The surface that the binder covered on superoxide dismutase was built mostly from helices and the loops beside them, with aromatic side chains lying among charged ones. The binder was a small helical protein of 71 residues. Every structure and every binding effect described here was computed, and nothing was measured.

Target sequence: MSKSTFEVHWGKHHRTYVNNLNNQIQGKDLESKSLEEIVKATWNGGSPSPEFNNAAQSWNHKFFWHSMKPGGGGEPSGELKSAIEKDFGSIEDFKKEFSTAGATQFGSGWAWLVKDGDKLKVIKTPNAETPLASGAGVPLLTMDVWEHAYYLDVQNRRPDYIKTFLGELVNWDAVAERFASA

Starting binder: QNELEEFYEAMWELFMLLIQLRARGNREEFKRFFERFWKLIRAIENNPDDFDEYMEELEELEKEVREALEQ

This is the structural model for those sequences.
Amino acid sequence: MSKSTFEVHWGKHHRTYVNNLNNQIQGKDLESKSLEEIVKATWNGGSPSPEFNNAAQSWNHKFFWHSMKPGGGGEPSGELKSAIEKDFGSIEDFKKEFSTAGATQFGSGWAWLVKDGDKLKVIKTPNAETPLASGAGVPLLTMDVWEHAYYLDVQNRRPDYIKTFLGELVNWDAVAERFASA
Amino acid sequence: QNELEEFYEAMWELFMLLIQLRARGNREEFKRFFERFWKLIRAIENNPDDFDEYMEELEELEKEVREALEQ
């Protein structure tokens, strides 16, 4: 695969969401809102406004980057660990379920850990959909599985990506903070 | 705005290269490069007016990661 083809594909895709959102909201009431507020305001109960896809994809990606840190991965601790063990059986079983969600999301999408009331759940969502807007649960962790991983799938790298994310990257402290506030 | 889009584009390219680097083996090299990468992401989020300096560092990091992948 040529370097030029890879760069053109990723560049156009990434640039579209941020640029399109800014153009869509210029001069409108939405321009004064935070990104999180725009995502929630444009979902409209599953009948999204034109701005939703760009807003939600922008939010999802920012949340994804903040879900990682140097020296991440490993296991959660404290109350978050206890909650995961209660709802999934073990940390290993959670990682298996999360990996399966990431591996089996058809097309573009996201794997999520959410808190729905008192219960932790793994969900997957297509395209720009996000639990931030749908109310499926309070988002705690996400992993982008298709939008920016196209070349990983072509090169048989999707399992390597998921393994590296869970084993090396996850910011469990951030997840714990989100859990405590949820 | 166009500068932020260019930053995200370069950021995603570099992230994919880092995944490739880890898959090829050297975990310690991956960890050092990812730490630099992550710090740049946080720095531009906190100080967007310094964009040119952070973009230059991102490009230098990409060059180093590509060189490591060619070994």
């Amino acid at each position: 695969m040529s370097k030029s083809t890879f760069e053109v594909h990723w560049g156009k895709h990434h640039r579209t969401y941020v640029n399109n959102l800014n153009n869509q909201i210029q001069g409108k009431d939405l321009e004064s809102k935070s990104l999180e507020e725009i995502v929630k305001a444009t979902w409209n109960g599953g009948s999204p406004s034109p701005e939703f896809n760009n807003a939600a994809q922008s939010w999802n990606h920012k949340f994804f980057w903040h879900s990682m840190k140097p020296g991440g991965g490993g296991e959660p601790s404290g109350e978050l660990k206890s909650a995961i063990e209660k709802d999934f059986g073990s940390i290993e079983d959670f990682k298996k379920e999360f990996s399966t969600a990431g591996a089996t999301q058809f097309g573009s999408g996201w794997a999520w850990l959410v808190k729905d009331g008192d219960k932790l759940k793994v969900i997957k969502t297509p395209n720009a959909e996000t639990p931030l807007a749908s109310g499926a649960g309070v988002p705690l962790l996400t992993m982008d599985v298709w939008e920016h991983a196209y070349y990983l799938d072509v090169q048989n790298r999707r399992p390597d990506y998921i393994k590296t994310f869970l084993g090396e990257l996850v910011n469990w402290d951030a997840v714990a903070e989100r859990f405590a506030s949820a | 705005q166009n500068e932020l889009e260019e930053f995200y584009e370069a950021m995603w390219e570099l992230f994919m290269l880092l995944i490739q680097l880890r898959a090829r083996g050297n975990r310690e090299e991956f960890k050092r490069f990812f730490e630099r990468f992550w710090k740049l992401i946080r720095a531009i989020e906190n100080n967007p007016d310094d964009f040119d300096e952070y973009m230059e560092e991102l490009e230098e990091l990409e060059k180093e990661v590509r060189e490591a992948l060619e070994q």

Each mutant was compared with the parent sequence, meaning the best binder up to that point. All substitutions were in the binder.

## Mutant 1: positions 12 and 23

We begin with isoleucine in place of Trp12 and leucine in place of Ala23, both in helix 1. The tryptophan had rested on target Phe64, Trp65, Asp144 and His148, and the alanine on target Asp160.

This mutant came out ahead in the prediction and became the parent sequence. The binder shifted, settling Ile12 against target His61 and Trp65, while Leu23 added target Arg157. Less bulk at one site and more reach at the other may have seated the helix better, though the two effects could not be separated.

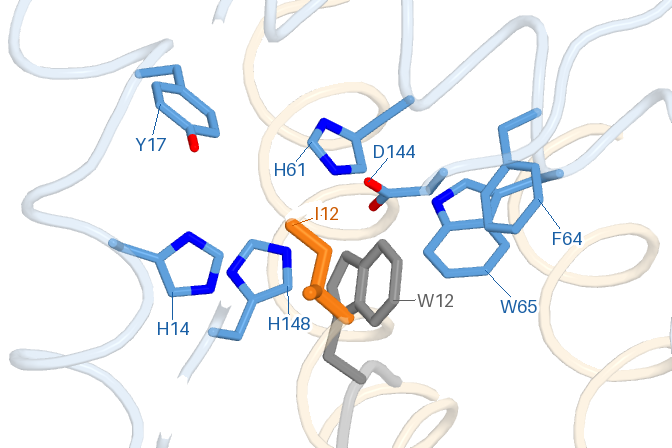
Isoleucine (orange) in place of Trp12 (gray), with target residues in blue, including His61, Phe64 and Trp65. In every panel, a dashed line is a polar contact in that particular model; the text counts only contacts that most of the models share.

## Mutant 2: positions 13, 22 and 66

Next came leucine in place of Glu13, serine in place of Arg22 and tryptophan in place of Arg66. Glu13 and Arg66 had hydrogen-bonded to target Tyr151, and Arg22 had formed a salt bridge with target Glu168.

Computed binding held about level, so the parent sequence stayed. All three polar links vanished, but Leu13 found target Trp10, and new packing elsewhere may have compensated.

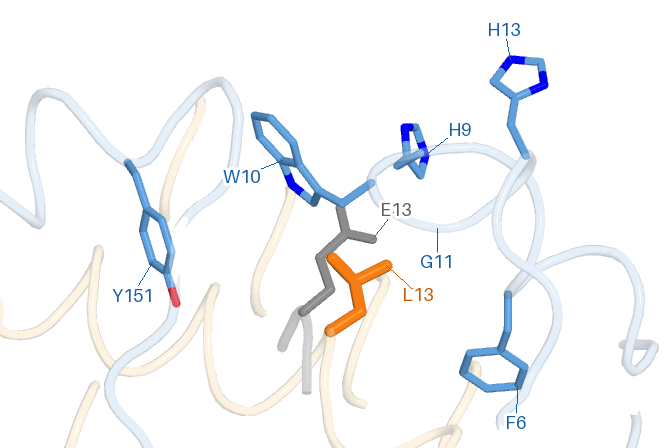
Leucine in place of Glu13, shown with target Trp10 and Tyr151.

## Mutant 3: positions 6 and 38

Here glutamine stood in place of Glu6, which had touched target His14 and Val18, and histidine in place of Trp38. That helix 2 tryptophan had lain against target Lys69 and Pro70 and hydrogen-bonded to the backbone of target Met68.

The prediction hardly moved, and neither substitution was kept. Gln6 met target His9, while His38 preserved all three interactions, suggesting that a smaller ring could serve this loop.

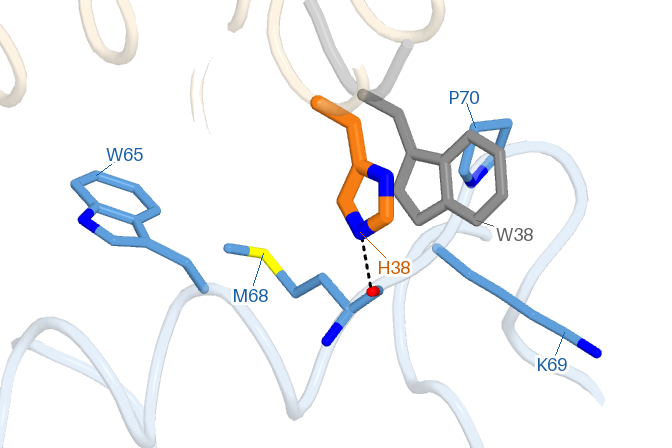
Histidine in place of Trp38, beside target Met68, Lys69 and Pro70.

## Mutant 4: positions 15 and 22

This mutant carried glutamate in place of Phe15 and aspartate in place of Arg22. The phenylalanine had nestled among target Phe64, Trp65, Met68, Tyr161 and Leu169, and the arginine had paired with target Glu168.

The pair was predicted to destabilize the complex severely and was discarded. Glu15 still touched target Phe64 and hydrogen-bonded to Trp65, but sat near the like charge of target Asp144. Asp22 lost the salt bridge. Since mutant 2 had tolerated that loss, putting a charge into a hydrophobic site was the likelier culprit.

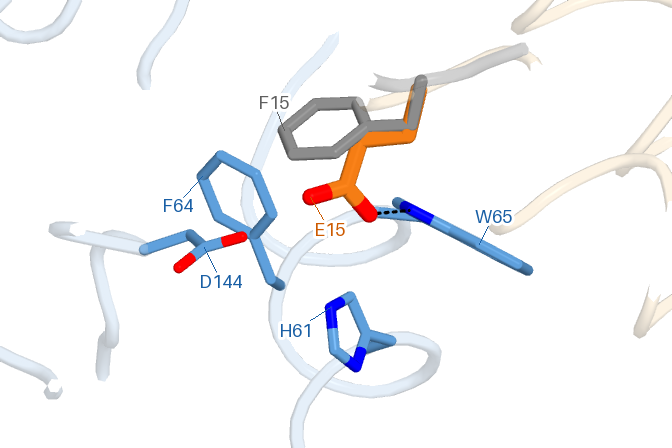
Glutamate in place of Phe15 near target Phe64, Trp65 and Asp144, with the old binder laid onto the new pose.

## Mutant 5: positions 9, 16 and 38

Now we had alanine in place of Glu9, glutamine in place of Met16 and histidine in place of Trp38. Glu9 had hydrogen-bonded to target Ser58 and the backbone of Val18. Met16 had touched target Tyr151, and Trp38 the target's Met68–Pro70 loop.

The mutant came out roughly even in the prediction and was not adopted. Ala9 only grazed the target, Gln16 lay against target Trp146 and His148, and His38 kept its packing without the hydrogen bond. The lost bonds were apparently dispensable in this combination.

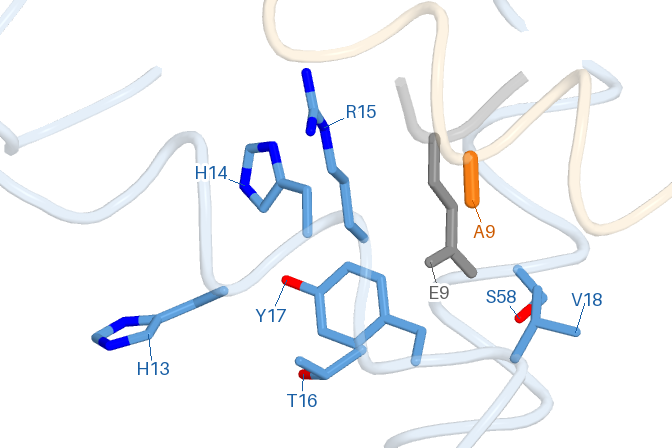
Alanine in place of Glu9, with target Tyr17, Val18 and Ser58.

## Mutant 6: positions 6, 9 and 12

Helix 1 received arginine in place of Glu6, lysine in place of Glu9 and phenylalanine in place of Ile12. The glutamates had sat around target Val18, and the isoleucine against target His61 and Trp65.

Computed binding went down, leaving the parent sequence standing. Arg6 had no lasting partner and Lys9 merely brushed target Arg15, although Phe12 added target Trp10 and His14. Two charge reversals near that arginine may have been unfavorable, or the larger ring may have displaced the helix.

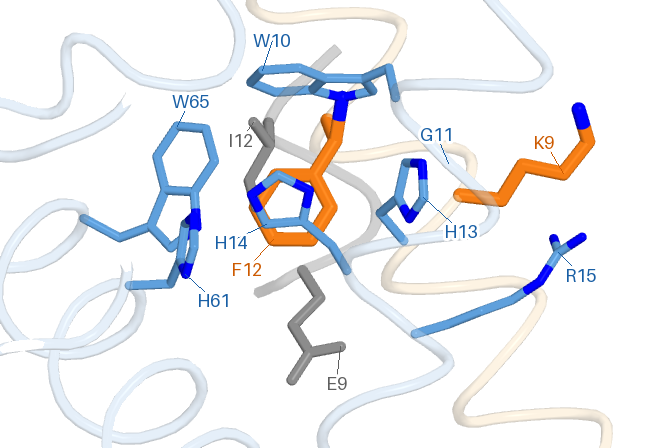
Phenylalanine in place of Ile12 and lysine in place of Glu9, with target Trp10, Arg15, His61 and Trp65.

## Mutant 7: positions 15 and 30

The substitutions were leucine in place of Phe15, from the target's hydrophobic cluster around Trp65, and tyrosine in place of Phe30, which had leaned on target Leu169.

This mutant fell far behind in the prediction and was dropped. Leu15 retained only target Phe64, and Tyr30 scarcely reached target Glu168 and Leu169. Together with mutant 4, this suggested that position 15 needed a broad ring as well as hydrophobicity, although Tyr30 may have shared the blame.

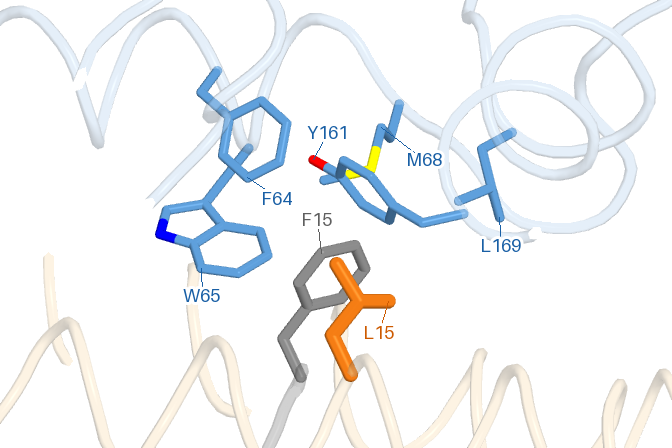
Leucine in place of Phe15, with target Phe64, Trp65, Met68, Tyr161 and Leu169.

## Mutant 8: positions 20, 42 and 49

Consider alanine in place of Gln20, lysine in place of Arg42 and glutamate in place of Asp49. Gln20 had skimmed target Tyr151, Asp153 and Val154, and Arg42 target His66. Asp49, in a loop, had no regular partner.

The set was predicted to stabilize the complex, and it became the parent sequence. The new residues made little contact themselves, but the binder moved. Its Tyr8 gained target His66, its Leu23 gained target Val154, and its Arg24 formed a salt bridge with target Asp153. Perhaps the small alanine let helix 1 approach more closely, though no mutant tested it alone.

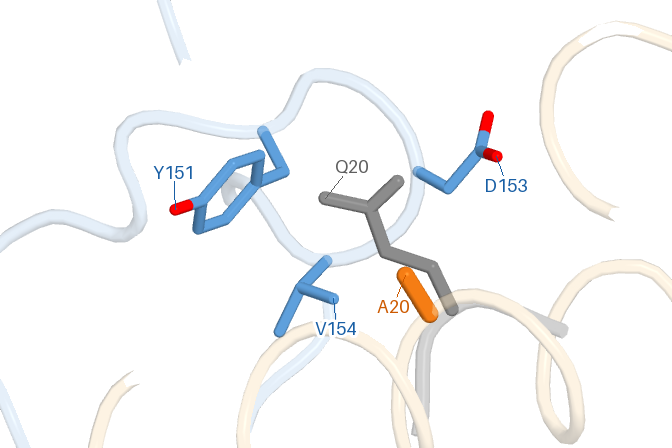
Alanine in place of Gln20, next to target Tyr151, Asp153 and Val154.

## Mutant 9: positions 4 and 5

Near the binder's amino terminus came proline in place of Leu4 and glutamine in place of Glu5. Leu4 had made no stable contact, and Glu5 only faint ones with target Val18 and Leu35.

Computed binding declined, and the mutant was set aside. Neither new residue engaged the target, and the binder lost its Tyr8 contact with target His66 and its Arg24 salt bridge. Proline lacks a backbone amide hydrogen and may have disturbed the start of the helix.

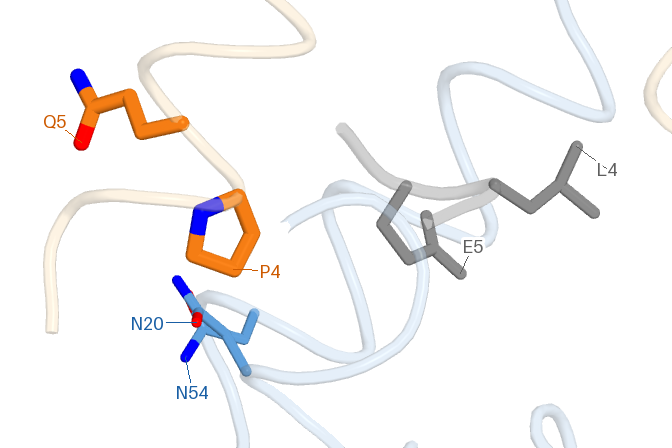
Glutamine in place of Glu5 and proline in place of Leu4, with target Asn20 and Asn54 and the old binder laid onto the new pose.

## Mutant 10: positions 13, 23 and 35

This one combined valine in place of Glu13, arginine in place of Leu23 and methionine in place of Glu35. Glu13 had bonded to target Tyr151, Leu23 had lain across target Val154, Arg157 and Asp160, and Glu35 had touched target Pro70.

It came out behind in the prediction and went no further. Val13 lost contact, while Met35 stayed on target Pro70. Arg23 formed a salt bridge with target Asp160, but left Val154 and approached the positive Arg157. Repulsion and lost packing plausibly outweighed the new bridge.

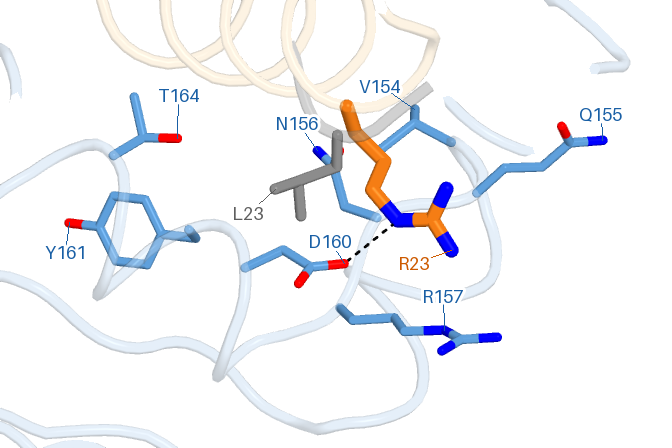
Arginine in place of Leu23, with target Val154, Arg157 and Asp160.

## Mutant 11: positions 11 and 16

Then came glutamine in place of Met11, which had touched target Trp65, and arginine in place of Met16, which had touched target Trp146 and Tyr151.

Computed binding was essentially unchanged, and the parent sequence remained. Gln11 lay against target Trp65 and hydrogen-bonded to it, while Arg16 kept target Trp146. Long polar side chains could apparently supply some of methionine's packing.

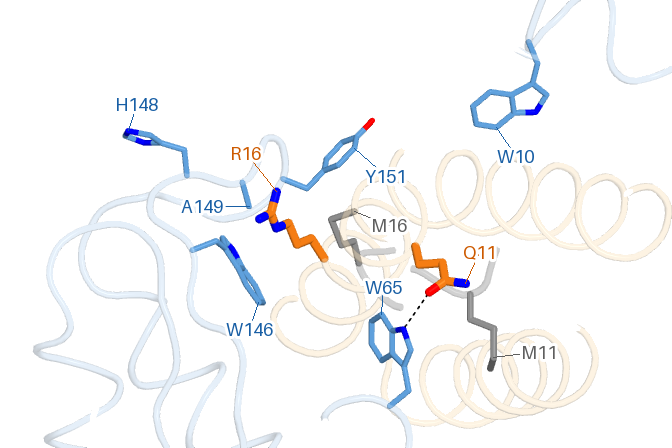
Arginine in place of Met16 and glutamine in place of Met11, with target Trp65, Trp146 and Tyr151.

## Mutant 12: positions 8, 24 and 38

Here we had methionine in place of Tyr8, glutamine in place of Arg24 and tyrosine in place of Trp38. Tyr8 had spanned target Lys62, Trp65 and His66, Arg24 had paired with target Asp153, and Trp38 had held the target's Met68–Pro70 loop.

The substitutions were predicted to destabilize the complex and were not retained. Met8 kept only target Trp65, Gln24 lost the salt bridge, and Tyr38 lost the hydrogen bond. Mutant 5 had managed without that bond, so positions 8 and 24 seemed the likelier causes.

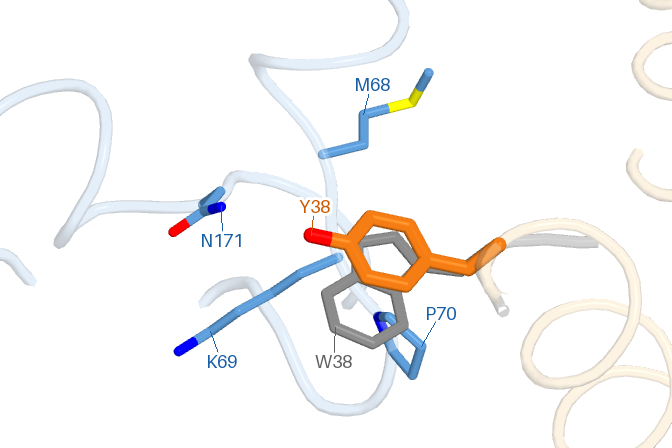
Tyrosine in place of Trp38, with target Met68, Lys69 and Pro70.

## Mutant 13: positions 6, 23 and 27

This mutant had lysine in place of Glu6, valine in place of Leu23 and lysine in place of Arg27. Their former target partners were Val18 for Glu6, Val154, Arg157 and Asp160 for Leu23, and Glu168 for the Arg27 salt bridge.

Down went computed binding, so the parent sequence was kept. Lys6 lost contact, Val23 reached only target Asp160, and Lys27 made no bridge. Shorter reach at 23 and 27 may have mattered, but the binder's Tyr8 also slipped off target Lys62 and Trp65.

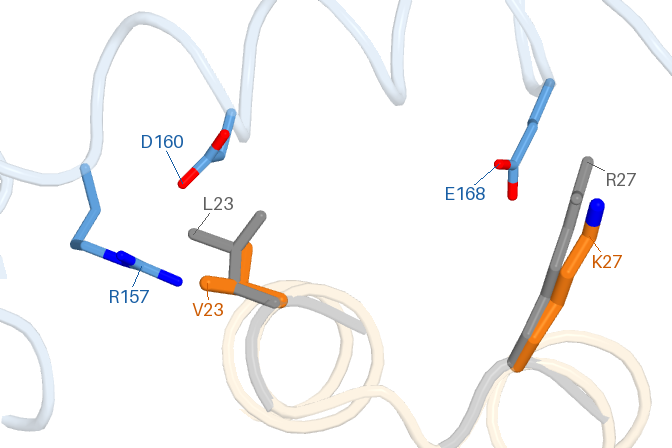
Valine in place of Leu23 and lysine in place of Arg27 near target Arg157, Asp160 and Glu168, with the old binder laid onto the new pose.

## Mutant 14: positions 6, 41 and 55

The substitutions here were arginine in place of Glu6, methionine in place of Ile41 and proline in place of Met55. Glu6 had touched target Val18 and Ile41 target Trp65, while Met55, in helix 3, had no steady partner.

The prediction put this mutant behind, and it was abandoned. Met41 stayed on target Trp65 and Pro55 grazed target Phe6, but Arg6 made no contact and the binder's Tyr8 again lost packing. Proline may have strained helix 3, and a positive charge at position 6 was once more a suspect.

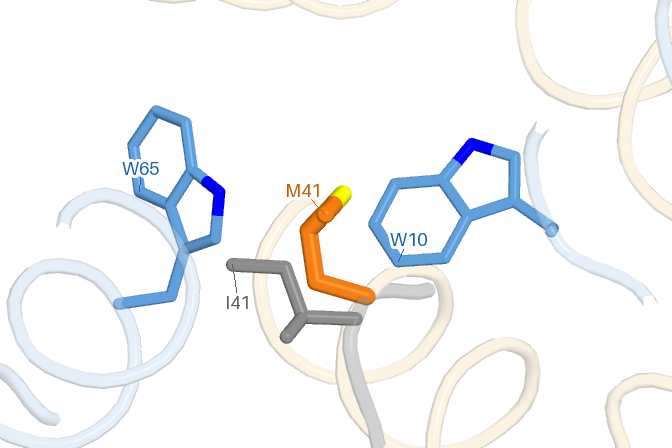
Methionine in place of Ile41 near target Trp10 and Trp65, with the old binder laid onto the new pose.

## Mutant 15: positions 11, 12 and 34

This mutant brought isoleucine in place of Met11, methionine in place of Ile12 and tyrosine in place of Phe34. Both helix 1 residues had touched target Trp65, with Ile12 also on target His61. Phe34 had rested on target Lys69, Pro70 and Leu169.

Computed binding dropped, and the parent sequence stayed. Ile11 and Tyr34 kept their partners, and Met12 added target Phe64, Asp144 and Trp146. Those contacts did not explain the decline, though the longer residue may have nudged the helix, since the binder's Tyr8 lost target Lys62.

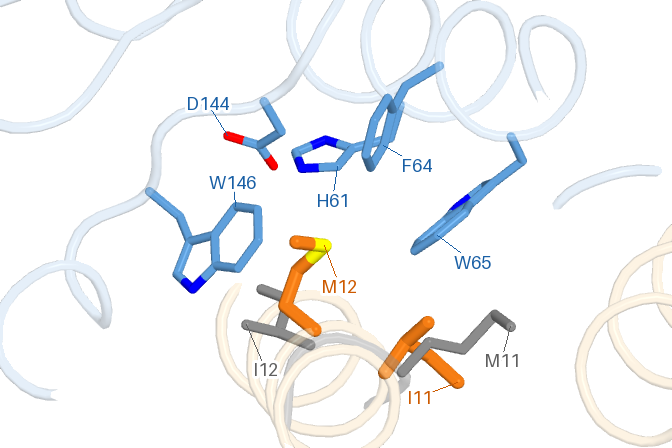
Methionine in place of Ile12 and isoleucine in place of Met11 near target His61, Trp65 and Trp146, with the old binder laid onto the new pose.

## The resulting binder

The best design was mutant 8, carrying Ile12, Ala20, Leu23, Lys42 and Glu49. It came out far ahead of the starting binder in the prediction, with a confidently modelled interface.

Final binder: QNELEEFYEAMIELFMLLIALRLRGNREEFKRFFERFWKLIKAIENNPEDFDEYMEELEELEKEVREALEQ

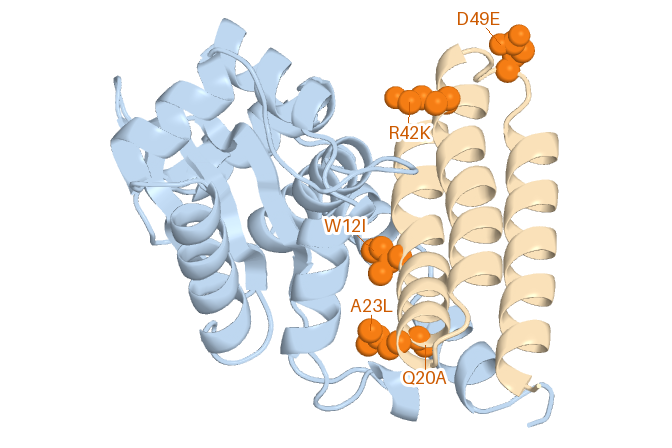
The whole final complex, with the target in pale blue, the binder in pale orange and the side chains that differ from the start as orange spheres.

So what did this target want? Because substitutions came in groups, the answers are inferences. Above all, the predictions favored phenylalanine at binder position 15, filling the hydrophobic site around target Phe64, Trp65 and Tyr161. They also favored compact isoleucine at 12, tyrosine at 8 against target Trp65 and His66, and leucine at 23 reaching target Val154 and Arg157. Small alanine suited position 20, with arginines at 24 and 27 facing target Asp153 and Glu168. Binder Phe30, Phe34 and Trp38 covered target Leu169 and the Met68–Pro70 loop, although histidine could serve at 38.

Positions 11 and 16 tolerated long polar side chains. The predictions argued against a charged or smaller residue at 15, bulkier or longer ones at 12, positive charge at 6 or 23, and proline within the helices.